# Side-chain swaps in a nanobody against a Marinococcus serine protease

Target, a serine protease from Marinococcus: MRRDEGNDEHVEGEPEPEDFEPGPPRPSKNKRRGLFRAVAVLMTGMLIFQSAYYLIDTFRLDTWSFLTASYQLSKQEDVQQWQQAVTKIRATENGETSFGTGFFVEGPDAFITNYHVVERADSVAVETEEGDLAEGTVEAVDEQADLAVVMLKEKWEGGITLAKTSASAGSDVIVIGNPLGFSDVANRGSIVETEKGRLVLDAPVFNGSSGSPAITAAGKVTGVVFASSTEENGRYGLAVPVERVHELINETENK

Starting nanobody (VHH), numbered sequentially along the chain: QVQLVESGGGLVQAGGSLRLSCAASESIFSSSDLGWFRQAPGPEREFVATIFWSLGLTYYRNSVKGRFTISRDNAKNTVYLQMNNMKPEDTAVYYCAALSGYSFYYPSNYAYWGQGTQVTVSS

A model of the two together, with the target as the first chain:
């Protein structure tokens, strides 16, 4: 029933005796035609609304729920402190820029990210809170663990403390990063497995999350995210254990 | 010694399909994550796909996502690479490898390698 509603009047000649109720007079022919048009408009409107709702529910409500959960976590004072230590890193190769996440470690003047974020870069920069770029130098790398230490010329105030050892399967974590172009997104997750020393995280981890810290309830970094996968039963992050971060920082200090 | 043996390479026309197999010893198959690399003319092997043992998580090079599928058959100790909608740039020697490191991106993190199987895609 589109633009030219034609002469559908002939369809109205289909009475059902079982549905007949004696009493009120039947509407005139003009009233029945107007009623059919009104019903068609309502049905069309309902179909358009249902289609829009399906599209919004499928593609946008999951993102909105993700950001809403991050906002609620960001009200916690400890989470806010950790978010200040996490920022975007930009790696430029021959005029092309790639992006990742990294974080400052409490104590040493070190910014941690994944090696694959910076491996081919001619230059690297870290975003400041004001949106300026602070130039950095890749000081050390661990290709096996996919880690890099970046040193800034300017000392950064604050940082996140590293755990001595990575947390066990079943531990709750908060992952802070820059997924999907958003900044400082904090999300709850858990360590579901340790596989060959890697941490498998059940957490929302997307593009831009490489280099994100996984932080325990005690406020300690337990791992660094380097990859993500989406499977039928959820989203998973892979993280390198914090022990490898310690090893890389120690190598930098012993130069 | 412990071995990885690739098979299923050959010539295929653009848009066609091939399925590669990697037969692994039981010790490698049960203890390692297995992946595929490829080497076109040039010095570097590039990552193609990997499958993790415990959760069956899969990871792909961006240029092959949606066209290639990695899978495993635990009864045969075999990993497969199904390559669909093949393009001339997929032409390479394909290697099966067993991961020994944390990250799957780099060849240096793999301790065991097969001898490779040639895949050629003609236009």
């Amino acid at each position: 029933m589109r633009r030219d509603e034609g002469n559908d009047e002939h369809v109205e000649g289909e009475p059902e005796p079982e549905d007949f109720e004696p009493g009120p007079p039947r509407p005139s022919k003009n009233k029945r035609r107007g009623l059919f048009r009104a019903v068609a408009v309502l049905m069309t409107g309902m179909l358009i609304f249902q289609s829009a709702y399906y599209l919004i529910d499928t593609f946008r409500l999951d993102t909105w729920s993700f950001l809403t959960a991050s906002y609620q976590l960001s009200k916690q004072e400890d989470v806010q402190q950790w978010q200040q230590a996490v920022t975007k890193i930009r790696a430029t190769e021959n005029g092309e820029t790639s992006f990742g996440t990294g974080f400052f470690v409490e104590g040493p003047d070190a910014f941690i990210t994944n090696y694959h974020v910076v491996e081919r870069a001619d230059s690297v920069a870290v975003e400041t809170e004001e949106g300026d770029l602070a130039e950095g130098t890749v000081e050390a790398v661990d290709e096996q663990a996919d880690l890099a230490v970046v040193m800034l010329k300017e000392k950064w105030e604050g940082g996140i403390t590293l755990a001595k050892t990575s947390a066990s399967a079943g531990s709750d974590v908060i992952v802070i990063g820059n997924p999907l172009g958003f900044s400082d997104v904090a999300n709850r997750g858990s360590i579901v497995e340790t596989e060959k020393g890697r941490l498998v995280l059940d957490a929302p981890v997307f593009n831009g999350s490489s280099g994100s810290p996984a932080i325990t309830a005690a406020g300690k970094v337990t791992g660094v995210v380097f990859a993500s996968s989406t499977e039928e039963n959820g989203r998973y992050g892979l993280a390198v254990p914090v022990e490898r971060v310690h090893e890389l920082i120690n190598e930098t200090e012993n130069k | 010694q412990v071995q990885l043996v690739e098979s299923g390479g050959g010539l295929v026309q653009a848009g066609g399909s091939l399925r590669l197999s990697c037969a692994a010893s039981e010790s490698i198959f049960s203890s390692s994550d297995l992946g595929w690399f490829r080497q076109a003319p040039g010095p570097e092997r590039e990552f193609v796909a990997t499958i993790f043992w415990s959760l069956g998580l899969t990871y792909y090079r961006n240029s092959v996502k949606g066209r290639f599928t990695i899978s495993r058959d635990n009864a045969k100790n075999t990993v497969y690479l199904q390559m669909n909608n093949m393009k001339p740039e997929d032409t390479a020697v394909y290697y099966c490898a067993a991961l020994s490191g944390y990250s799957f991106y780099y060849p240096s993190n793999y301790a065991y390698w097969g001898q490779g199987t040639q895949v050629t895609v003609s236009s």

All structures and binding effects described here were computed, and none was measured.

## 1. Positions 57, 102 and 104

The first mutant combined L to I at position 57 in CDR2 with Y to L at 102 and F to P at 104 in CDR3. It scored below the starting nanobody, which remained the parent.

Each new side chain reached less of the target. I57 kept Y236 but lost E231, L102 stopped packing against Q144, R198 and P241, and P104 kept F226 but lost A227. Proline also restricts the backbone, though no single swap could be blamed.

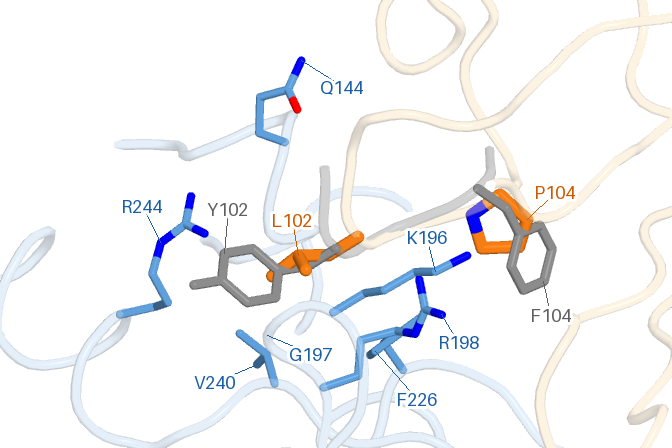
Y102L and F104P near the target's Q144, G197, F226 and R244, with old side chains gray, new ones orange and target residues blue. In every panel, a dashed line is a polar contact in that particular model; the discussion ignores those that don't recur across predictions.

## 2. Positions 54, 55 and 103

Next came S to K at position 54, L to R at 55 and S to T at 103. Predicted binding was improved, and this mutant became the parent.

S54 had hydrogen-bonded to the target's E193 and E195, while L55 had rested on Y236. Now K54 lay against E193, and R55 formed a salt bridge with E193 and a hydrogen bond to Y236. Positive charge plausibly suited this acidic patch. T103, a methyl group larger than serine, still bonded to the target's Q144 backbone and added packing against A145, D146 and F226.

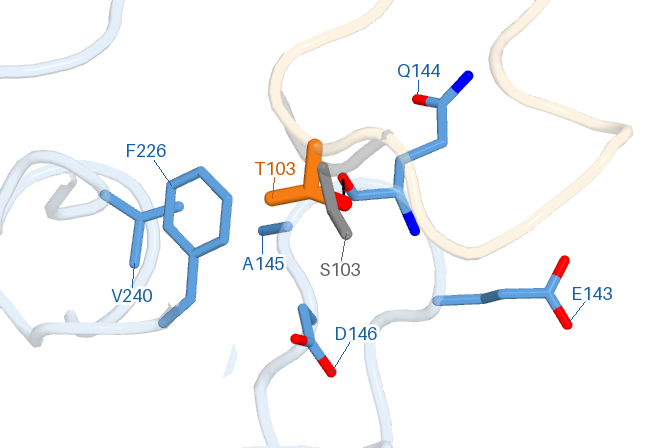
S103T beside the target's Q144, A145, D146 and F226.

## 3. Positions 56 and 102

G to I at position 56, paired with Y to F at 102, was disfavored by the calculation, so the parent stayed.

G56 had no steady contact, and isoleucine only grazed the target's E231. F102 touched more of the target than tyrosine had, including A145, V240 and P241, so the contacts did not explain the decline. Replacing a flexible glycine may have strained CDR2.

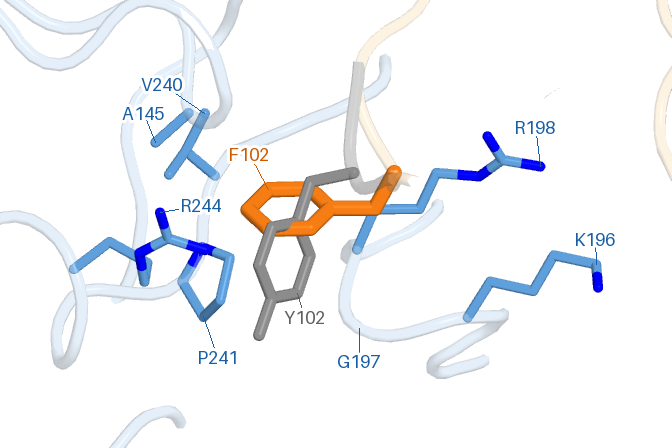
Y102F among the target's A145, G197, V240, P241 and R244.

## 4. Positions 52 and 101

F to L at position 52 and G to Y at 101 were together predicted to boost binding. Both were carried forward.

F52 had packed against the target's R198 and L238, whereas the smaller leucine touched only L238. G101 had brushed R198, and Y101 found no lasting partner. No new contact accounted for the gain.

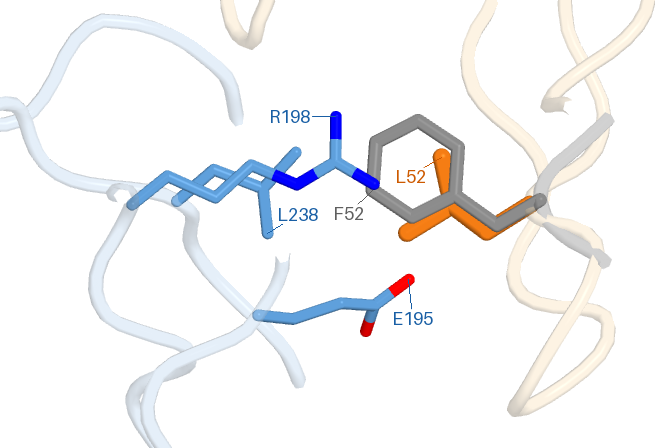
F52L next to the target's E195, R198 and L238.

## 5. Positions 55 and 106

With R to Q at position 55 and Y to N at 106, predicted binding was reduced, and the parent was kept.

Neutral Q55 traded a salt bridge for hydrogen bonds to the target's E193 and E195, although the binder's K54 took over the bridge to E193. Y106 had spread across the target's Y115, H116, E119 and E143, hydrogen-bonding to E119 and the H116 backbone. The short asparagine only skimmed E143 and Q144, and the binder's S108 lost its bond to E143. Uncovering that surface was a likely cost.

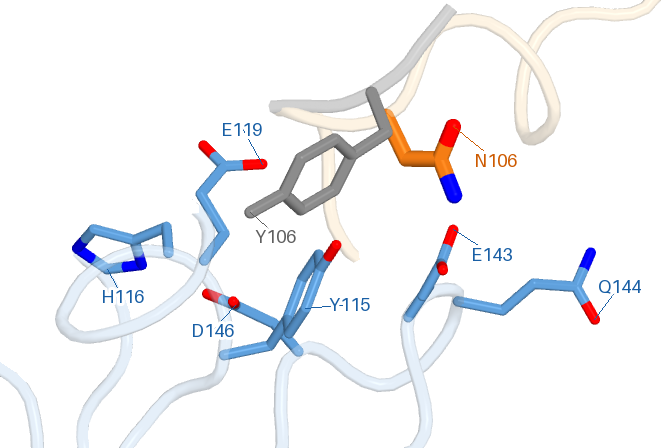
Y106N facing the target's Y115, H116, E119 and E143.

## 6. Positions 101 and 104

This mutant carried Y to F at position 101 and F to Y at 104. It scored below the parent and was set aside.

Unlike the tyrosine before it, F101 packed against the target's Q144 and R244. Y104 kept the same neighbors as phenylalanine: F226, A227 and L238. Its hydroxyl may have been unwelcome among these nonpolar residues. Elsewhere contacts came and went, with the binder's Y59 leaving the target's S228 and S229, so the cause stayed uncertain.

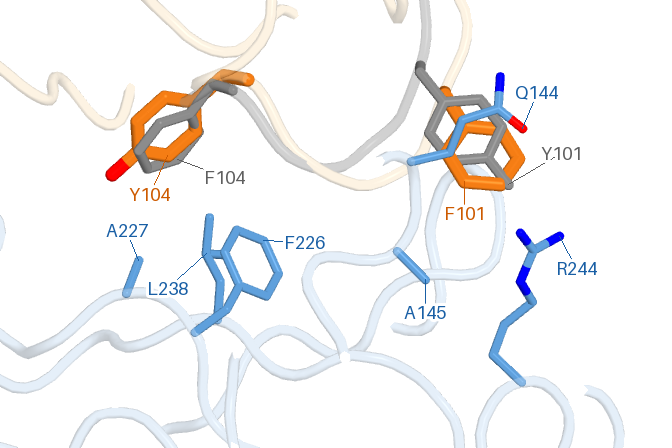
F104Y and Y101F with the target's Q144, F226, A227, L238 and R244.

## 7. Positions 103 and 105

The swaps T to S at position 103 and Y to K at 105 were predicted to weaken binding sharply. Neither was kept.

S103 still touched the target's F226 but lost A145, D146 and the bond to the Q144 backbone. Y105 had packed against both H116 and F226 of the target. Lysine hydrogen-bonded to H116 and the F226 backbone, yet no longer packed on F226. Polar bonds apparently could not replace the close fit of a methyl group and a ring.

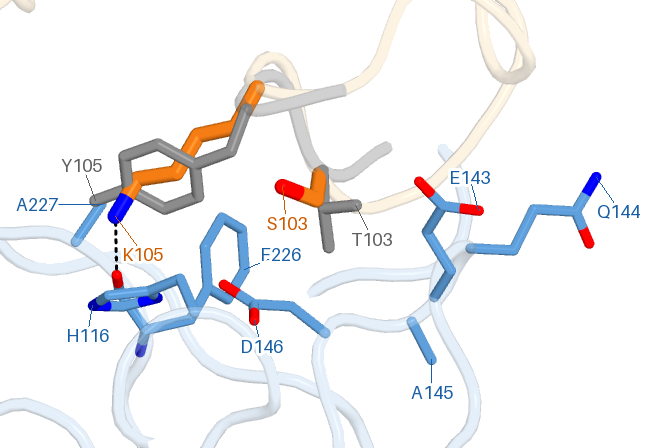
T103S and Y105K near the target's H116, Q144, D146 and F226.

## 8. Positions 54 and 101

K to R at position 54, with Y to G at 101, left predicted binding essentially unchanged. The parent stayed in place.

K54 had lain against the target's E195, and R54 formed salt bridges with both E193 and E195. These brought no net gain, perhaps because exposed charges give up favorable contact with water when they pair. Neither residue at 101 held a steady contact, suggesting that the tyrosine was dispensable.

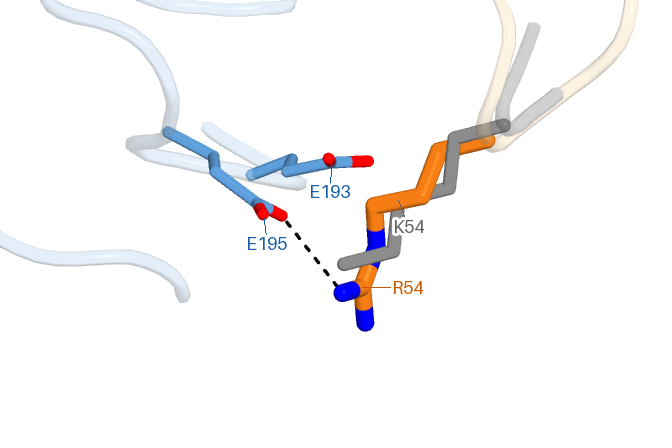
K54R beside the target's E193 and E195.

## 9. Positions 101 and 102

Y to G at position 101 was combined with Y to I at 102. The calculation favored this mutant, making it the new parent.

G101 only brushed the target's R198. I102 gave up the hydrogen bonds that Y102 had made to R198 and R244, kept the packing against G197 and R244, and added A145. Since glycine at 101 had appeared in the neutral eighth mutant, isoleucine was the likelier contributor. Leucine had touched the same three residues in the disfavored first mutant, so either the precise shape or the accompanying swaps mattered.

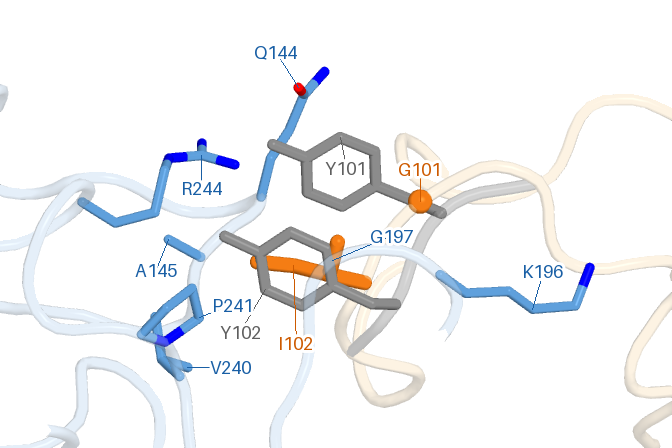
Y102I and Y101G near the target's A145, G197 and R244.

## 10. Positions 52, 102 and 106

Three swaps came together: L to N at position 52, I to T at 102 and Y to I at 106. The mutant scored far below the parent and was dropped.

N52 exchanged packing on the target's L238 for a hydrogen bond to E195. T102, similar in shape to isoleucine but smaller and polar, made only glancing contacts. I106 rested on the target's Q144, leaving the whole patch that tyrosine had covered. Weaker packing at three sites probably added up.

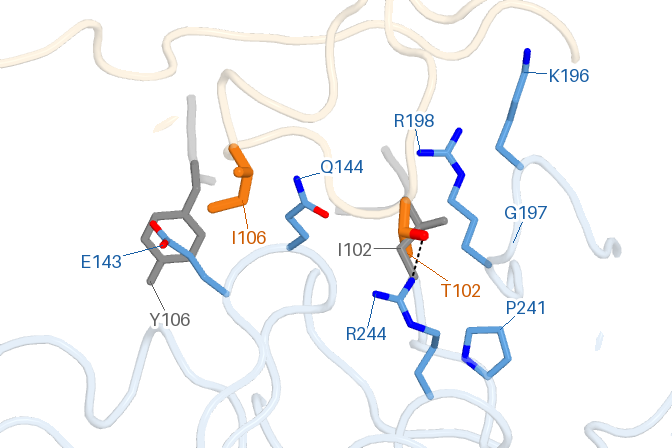
I102T and Y106I with the target's E143, Q144, G197 and R244.

## 11. Positions 31, 105 and 106

S to Q at position 31 in CDR1, Y to F at 105 and Y to W at 106 were jointly predicted to diminish binding. The parent was retained.

Position 31 bonded to the target's K196 through its backbone with either side chain. Both new rings preserved the old packing, but F105 lost the hydrogen bond to the target's F226 backbone. W106 lost the bonds to H116 and E119 while gaining one to D146. The pattern suggested that the tyrosine hydroxyls mattered as well as the rings.

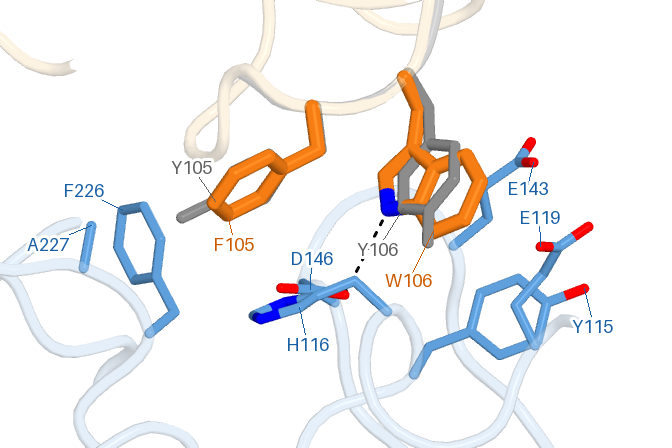
Y106W and Y105F against the target's Y115, H116, E119, D146 and F226.

## 12. Positions 33 and 57

D to N at position 33, together with L to F at 57, was strongly disfavored by the calculation. The parent stood.

In the parent, D33 formed a salt bridge with the target's R198 and L57 packed against Y236. The mutant could not be placed reliably on the target, so its contacts were unknown. The lost charge, the bulkier ring or both could have been responsible.

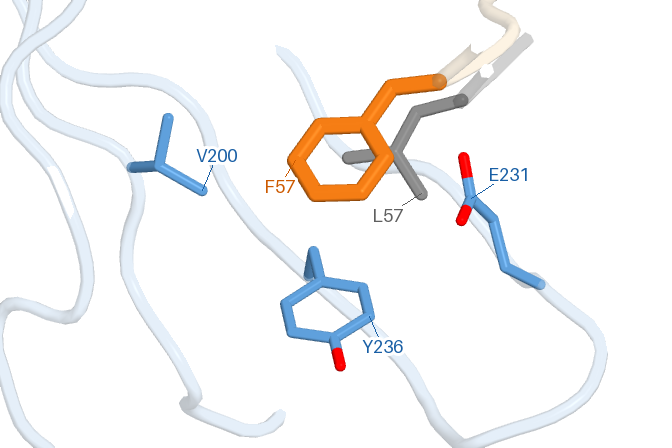
L57F near the target's V200, E231 and Y236.

## 13. Positions 105 and 108

For Y to K at position 105 with S to A at 108, predicted binding was greatly reduced, and both swaps were discarded.

K105 made only slight contact with the target's H116 and lost both the packing and the hydrogen bond at F226. Alanine, lacking a hydroxyl, could not keep the bond from S108 to the target's E143. Both mutants containing K105 had fallen steeply, which pointed toward a need for the ring, although lysine was never tried alone.

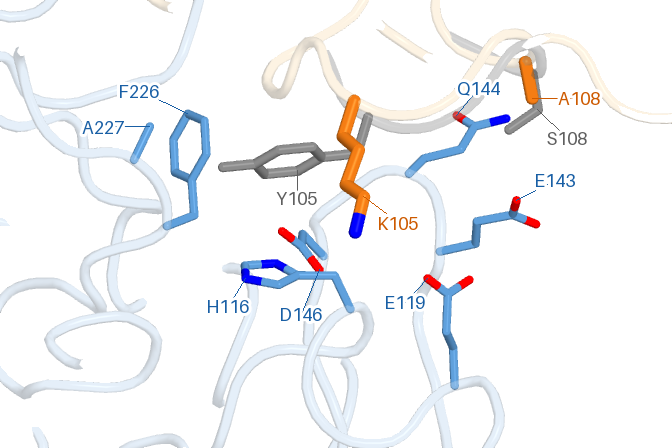
Y105K and S108A by the target's H116, E143, Q144 and F226.

## 14. Positions 33 and 104

D to N at position 33 was paired with F to Y at 104. The mutant scored far below the parent and was not adopted.

No trustworthy binding pose emerged. The swaps removed the charge facing the target's R198 and added a hydroxyl to the ring that had packed against F226, A227 and L238. Y104 had allowed a pose in the sixth mutant, whereas both N33 mutants lacked a reliable one. The lost salt bridge was therefore the stronger suspect.

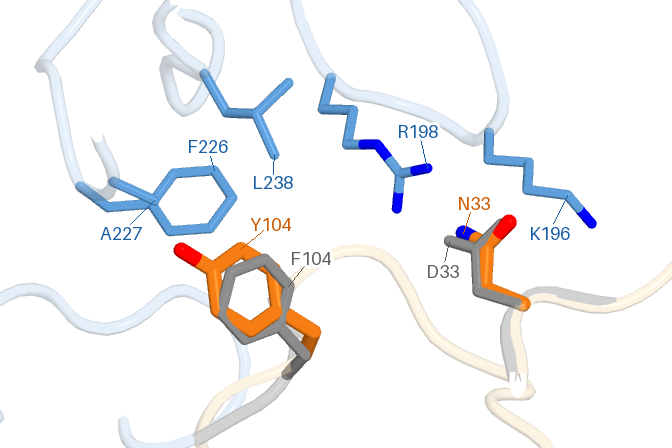
F104Y and D33N laid onto the parent's pose, with the target's R198, F226, A227 and L238.

## The best design and what the target favors

The ninth mutant was the best overall and scored far above the start, with a confidently modelled interface. It carried F to L at position 52, S to K at 54, L to R at 55, Y to I at 102 and S to T at 103.

Final sequence: QVQLVESGGGLVQAGGSLRLSCAASESIFSSSDLGWFRQAPGPEREFVATILWKRGLTYYRNSVKGRFTISRDNAKNTVYLQMNNMKPEDTAVYYCAALSGITFYYPSNYAYWGQGTQVTVSS

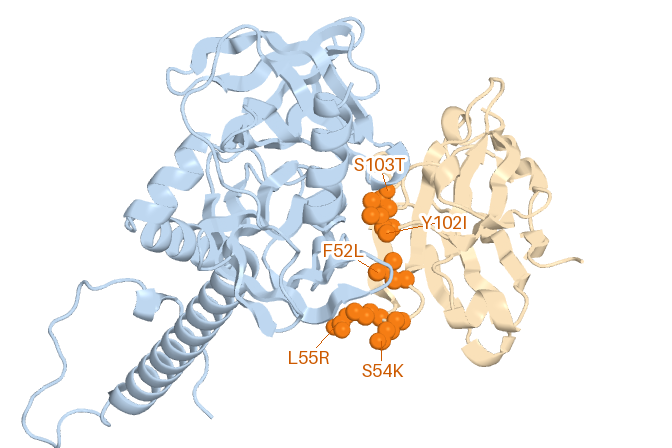
The final complex, with the target pale blue, the binder pale orange and side chains that differ from the start as orange spheres.

Because swaps came in groups, the preferences at single positions were inferences. In CDR1 and CDR2, the predictions favored complementary charges: D33 opposite the target's R198, and basic residues at 54 and 55 beside its E193 and E195. Leucines at 52 and 57 suited the target's L238 and Y236.

In CDR3, they favored close packing: I102 against the target's A145, G197 and R244, T103 against A145, D146 and F226, and F104 against F226, A227 and L238. Tyrosines at 105 and 106 supplied both rings and hydrogen bonds, reaching the target's H116, F226 and E119, while S108 bonded to its E143. Glycine sufficed at 101.

The predictions argued against neutralizing D33, replacing either of those tyrosines, putting polar residues at 52 or 102, and using proline or tyrosine at 104. Extra contacts alone did not guarantee better predicted binding.